The target is the terminase small subunit of Harryflintia acetispora. Its site is a mostly helical surface, met here by a 78-residue minibinder.

Target sequence: MTGRERCFCYHYAHGCDAEHAAARAGLSLQQAIELIGKEKVTAEVHRLWELEQERLQSLARLGLGRLAAVDNRDAVKLALHPEELGDEELERLDLYGVSSIKTLKGGGVEIGLYDRLRALEALGAGEKKVPDEARSFYSALISAGKGAQEPREDEDGV

Starting binder: MSRLRRTSSVKVGDLRLLTFELELSPEKAREVADALGPGAAIRRAGPRYVVDIAAKSDEELEAKYREVRARIDAVLAR

A model of the two together, with the target as the first chain:
């Protein structure tokens, strides 16, 4: 398989249609149609799908591990003493375990936390798999800085 | 699901490319990918899955489409 053919398979496996994958690989549309469904191309696309699944699963397990071991002291500090935090202090807070933040009418702050026990249970079931809900949830969270996605329903926001 | 939502076809010389969308779970999409056989491929396009069928004539395309649909239906019936 040539380097251009591998480049085509990469883009095609990641969602580009045949015309756009061909353009990115320096191939004509005719060449791309001739590649589709050949055993070498099908095998490479499936190999890339398996690698992507392994990568996503590894990222999900890393996210679960961090969540299961999270220190929520900074979240507590934010909830109890928000007025004592300057800009530099706020920037240093570890809020990884925080699922929601809500300002209250009395001026207080309510903070929801992710369930550490559920994260530990997901890790303990590890060889079977991360539950689909947790995997999708953490994958969306991990990618949030790239795609501007809303991975969950945090109705109250801040 | 045997219901198709979007289909398109492209001709380049004698070559044909038929494209159609399927609503599949990721688990079913993998089973479909394993079952397609030569001349067809599946890819993810945003929230949906897409099957491309390549052929060298209208007759070959129609025959491959029937075969691919039968294989997909078999996977979905499991």
């Amino acid at each position: 398989m040539t380097g251009r053919e591998r480049c085509f398979c990469y883009h095609y496996a990641h969602g580009c249609d045949a015309e756009h994958a061909a353009a990115r690989a320096g191939l004509s549309l005719q060449q791309a149609i001739e590649l589709i469904g050949k055993e070498k191309v099908t095998a490479e696309v499936h190999r890339l799908w398996e690698l992507e699944q392994e990568r996503l699963q590894s990222l999900a397990r890393l996210g679960l591990g961090r969540l299961a071991a999270v220190d929520n002291r900074d979240a507590v500090k934010l909830a109890l003493h928000p007025e004592e935090l300057g800009d530099e202090e706020l920037e240093r807070l570890d809020l990884y375990g925080v699922s929601s933040i809500k300002t209250l009418k009395g001026g207080g702050v309510e903070i929801g936390l992710y369930d550490r026990l559920r994260a530990l249970e997901a890790l303990g079931a590890g060889e079977k798999k991360v539950p689909d809900e947790a995997r999708s949830f953490y994958s969306a969270l991990i990618s949030a800085g790239k795609g501007a996605q809303e991975p969950r329903e945090d109705e109250d926001g801040v | 699901m045997s219901r198709l939502r979007r289909t398109s076809s492209v001709k380049v010389g004698d070559l044909r490319l038929l494209t159609f969308e399927l609503e599949l779970s990721p688990e079913k999409a993998r089973e479909v990918a394993d079952a397609l056989g030569p001349g067809a491929a599946i890819r993810r396009a945003g929230p949906r899955y897409v099957v491309d069928i390549a052929a060298k004539s209208d007759e070959e395309l129609e025959a491959k489409y029937r075969e691919v649909r039968a294989r997909i239906d078999a996977v979905l019936a499991r």

All complexes are modeled, so structures and outcomes alike are predictions rather than measurements. Below, positions refer to the binder, and names such as Y12 to the target unless marked otherwise.

The first design substitutes V to M at position 12, R to L at 16 and I to V at 42. The original valine rests on L29, Q30 and I33, while the other two only graze the target. With these substitutions, the binder is predicted to bind more loosely. Methionine keeps the same partners, and binder R43 loses its hydrogen bond to G15, but other contacts form, leaving the cause unclear.

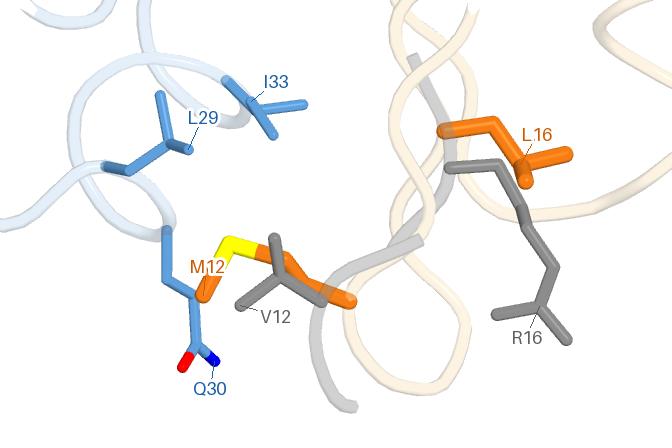
Substitutions V to M at position 12 and R to L at 16 near L29, Q30 and I33, with old side chains gray, new ones orange and target residues blue. Throughout, dashed lines are the polar contacts of just the one model drawn; only those that persist from model to model count as bonds in the text.

Next come V to A at position 10, A to L at 29, R to G at 43 and D to R at 52. The old arginine and aspartate both touch Y12, the aspartate through a hydrogen bond. Judged against the start, the modeled hold is far looser. No reliable pose emerges, perhaps because Y12 loses both partners.

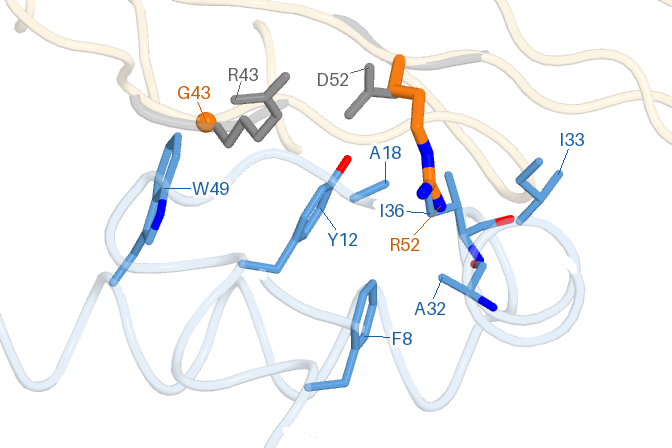
D to R at position 52 and R to G at 43, overlaid on the earlier pose near Y12 and I36.

Another design combines L to F at position 17, A to L at 40 and R to N at 43. The original leucine touches I33, and the arginine lies against Y12, C16 and D17. This set is expected to weaken the complex greatly. The binder has no dependable placement; asparagine may lack arginine's reach.

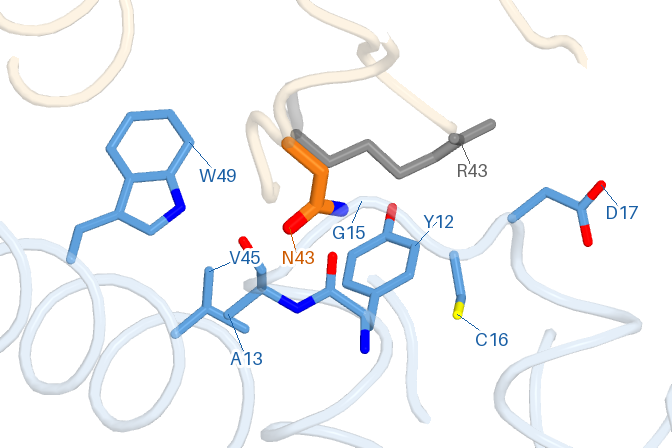
R to N at position 43, overlaid on the earlier pose near Y12, C16 and D17.

The fourth design makes L to W at position 17, P to L at 38, Y to W at 49 and D to W at 52. The outgoing residues meet I33, G37 (faintly), W49 and Y12, respectively. The predicted grip loosens sharply. The pose is uncertain, and three tryptophans may be too bulky.

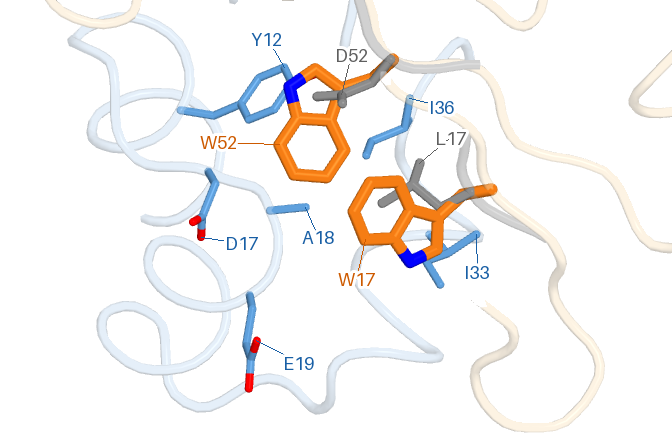
D to W at position 52 and L to W at 17, overlaid on the earlier pose near Y12 and I33.

Then come L to N at position 17, D to H at 34 and A to V at 45. Of the old residues, only leucine makes substantial contact, with I33. The modeled variant engages the target far less strongly than the start. It finds no convincing pose, possibly because polar asparagine suits hydrophobic I33 poorly.

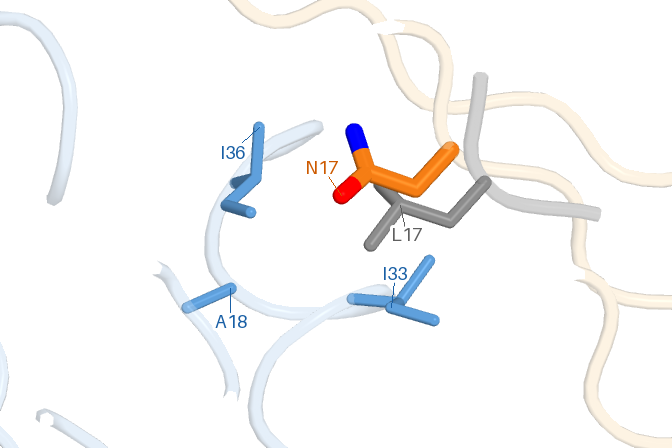
L to N at position 17, with A18, I33 and I36.

The sixth design has A to K at position 41, I to K at 42 and D to L at 52. Both alanine and aspartate contact Y12 beforehand. The prediction is a much poorer binder. Its placement is unresolved; leucine's inability to hydrogen-bond to Y12 may contribute.

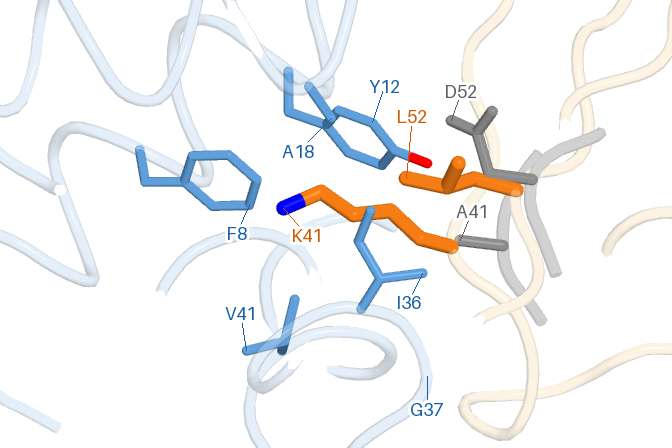
A to K at position 41 and D to L at 52, overlaid on the earlier pose near Y12 and I36.

The next substitutions are V to A at position 12, I to L at 42 and D to E at 52. The valine's partners include I33, and the aspartate's include I36. Once substituted, the binder is computed to bind more loosely. Glutamate retains the Y12 hydrogen bond, but both isoleucine contacts disappear, suggesting that this packing matters.

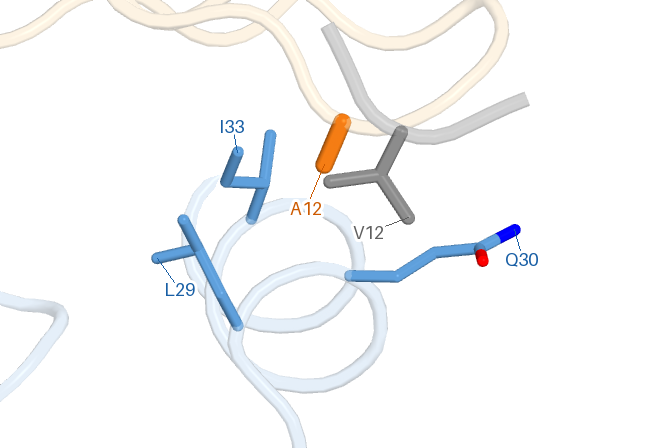
V to A at position 12, with L29, Q30 and I33.

Still working from the start, a design makes P to E at position 26, P to L at 38, I to V at 42 and D to N at 52. The first proline has no stable contact, the second brushes G37, isoleucine skims V45 and W49, and aspartate bonds to Y12. The predicted hold is firmer, and all four carry forward in the best design so far. Leucine lies against E39, T42 and A43, valine meets W49 and bonds through its backbone to H46, and asparagine preserves the Y12 bond. The pose shifts, moving binder A41 onto T42 and V45. Closer packing of this loop along the target helix probably helps, though no substitution is isolated.

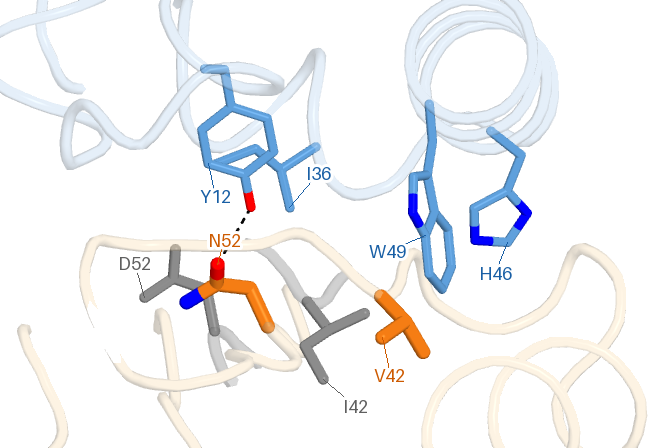
D to N at position 52 and I to V at 42, with Y12, I36, H46 and W49.

On that background come L to G at position 38, V to I at 42, A to S at 45 and G to A at 46. The first three residues had been covering E39 and its neighbors, W49 and G15, respectively. The complex is expected to weaken greatly. All three contacts fade although the H46 bond survives, so lost packing is a likely cause.

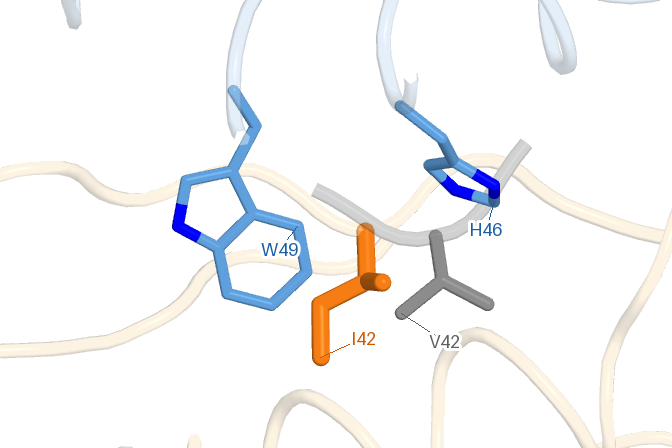
V to I at position 42, with H46 and W49.

The tenth design takes R to K at position 16, L to N at 17 and A to D at 41. Leucine sits on I33 and I36, and alanine on T42 and V45. The computed grip loosens markedly. The binder adopts a different pose with none of these positions engaged, plausibly because polar groups are costly to bury on those patches.

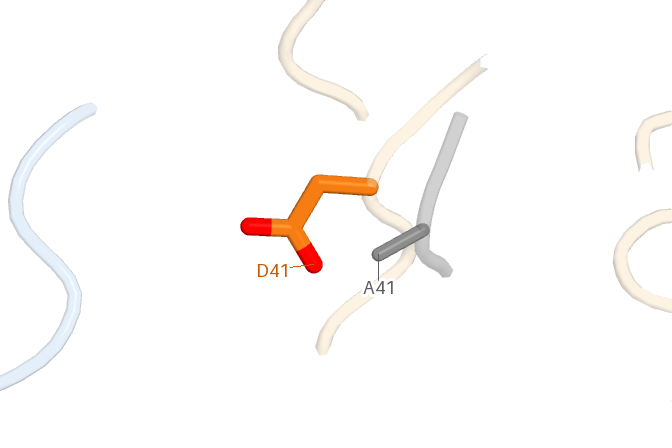
A to D at position 41, with the old binder overlaid on the new pose.

Next are V to A at position 12, R to E at 30, A to K at 40 and A to S at 54. Positions 12 and 54 both touch I33, while the arginine forms a salt bridge with E50. Predicted engagement is far weaker than for the best design so far. No trustworthy pose results; repulsion from E50 and thinner hydrophobic packing could both contribute.

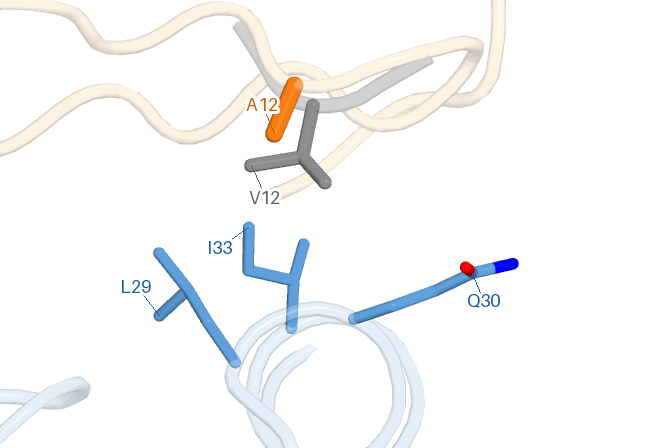
V to A at position 12, overlaid on the earlier pose near L29, Q30 and I33.

The twelfth design makes M to S at position 1, S to N at 2 and A to P at 54. Only the alanine has steady partners, I33 and I36. This is predicted to give a better binder, and all three substitutions are kept. Proline settles against I36 and G37, while positions 1 and 2 remain unengaged. Its ring may fill the space beside G37, which has no side chain, although proline is not tested alone.

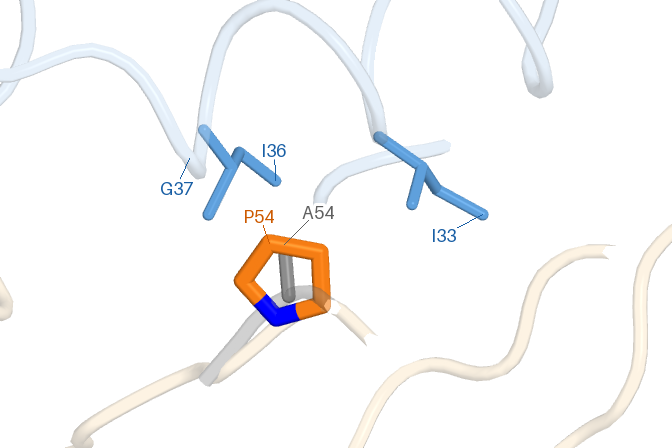
A to P at position 54, with I33, I36 and G37.

From there, a design tries L to E at position 15, L to G at 38, P to A at 54 and K to R at 64. Binder L15 lies on Q30, I33 and E34, while positions 38 and 54 make the contacts just described. The variant is modeled to bind far more loosely. Its pose is undetermined; placing a negative charge beside E34 may compound the loss of packing.

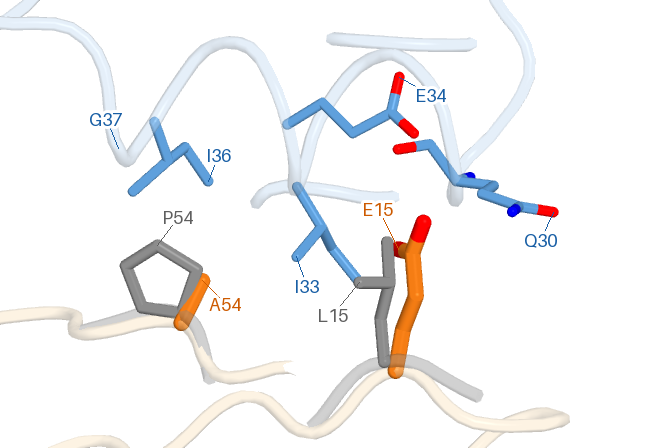
L to E at position 15 and P to A at 54, overlaid on the earlier pose near I33, E34 and G37.

Another set is A to K at position 33, R to P at 44 and D to E at 73. Alanine grazes H46 and W49, arginine skims A13 to G15, and aspartate has no regular partner. The predicted hold is about as firm as before, and the set is not kept. Lysine makes fuller contact with H46 and W49, yet no net benefit is apparent.

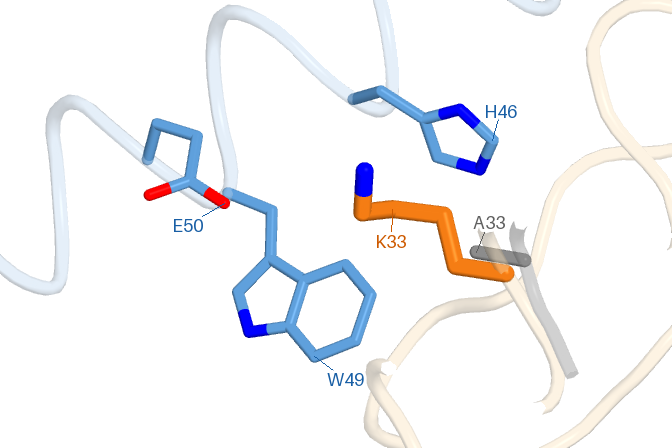
A to K at position 33, with H46, W49 and E50.

The fifteenth design has A to S at position 29, A to N at 41 and Y to M at 49. Positions 29 and 49 lean on W49, and position 41 on T42 and V45. These substitutions are expected to weaken the complex severely. The pose shifts, asparagine meets I36 and V45, and both methionine and binder R30 fall short of packing against W49. Crowding at position 41 or loss of the aromatic ring may be responsible.

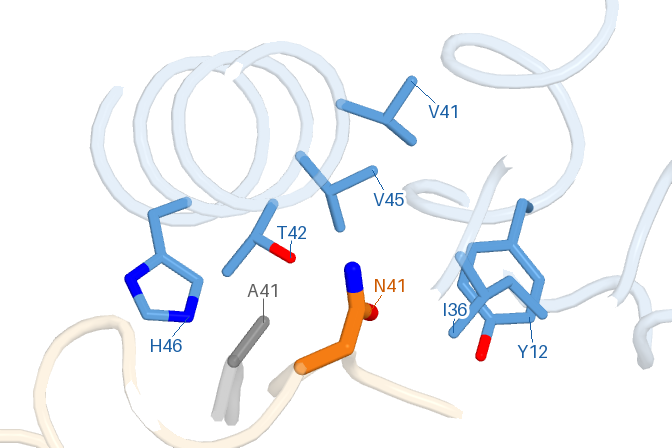
A to N at position 41 near I36, T42 and V45, with the old binder overlaid on the new pose.

Then come A to I at position 33, L to G at 38 and P to A at 54. Beforehand, alanine brushes H46 and W49, leucine meets E39 and A43, and proline covers I36 and G37. The modeled grip loosens. Isoleucine gains contact with H46 and W49, but positions 29 and 42 lose W49, glycine scarcely reaches the target and alanine misses G37. The losses apparently outweigh the gain.

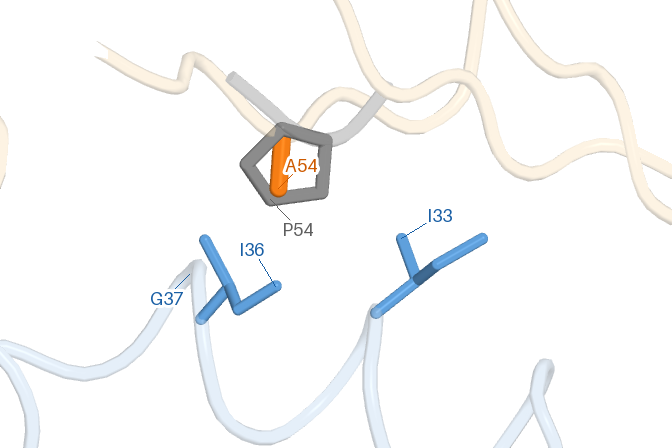
P to A at position 54, with I33, I36 and G37.

A further design makes L to G at position 15, A to Y at 40 and Y to L at 49. The old leucine spans Q30, I33 and E34, and the old tyrosine meets W49. The variant is predicted to engage far less strongly than the best design so far. No clear pose forms, perhaps because packing is stripped from two separate patches.

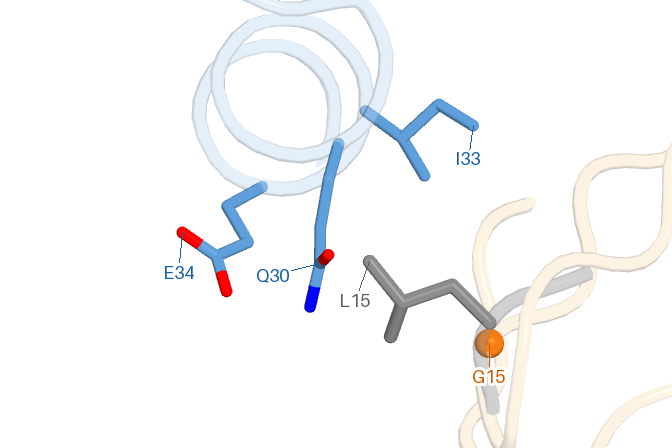
L to G at position 15, overlaid on the earlier pose near Q30, I33 and E34.

The best overall is the twelfth design, predicted to bind far better than the start, with a confidently modeled interface. Its new binder residues are S1, N2, E26, L38, V42, N52 and P54.

Final binder: SNRLRRTSSVKVGDLRLLTFELELSEEKAREVADALGLGAAVRRAGPRYVVNIPAKSDEELEAKYREVRARIDAVLAR

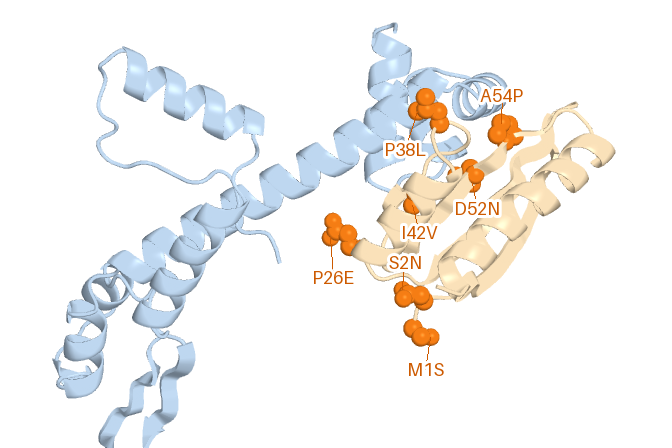
The final complex, with the target pale blue, the binder pale orange and side chains that differ from the start as orange spheres.

Because substitutions come in groups, the preferences at single positions are inferences. The predictions favor aliphatic side chains at positions 12, 15 and 17 around I33, and proline at 54 against I36 and G37. Along the target helix from E39 to W49, they favor leucine at 38, a small alanine at 41 and valine at 42. Binder A29, R30 and Y49 surround W49, with the arginine also pairing with E50. Near Y12, they favor arginine at 43 and a short hydrogen-bonding side chain, such as asparagine, at 52. They disfavor polar residues at 15, 17 and 41, glycine at 15 or 38, a negative charge at 30, and bulky or purely hydrophobic residues at 52.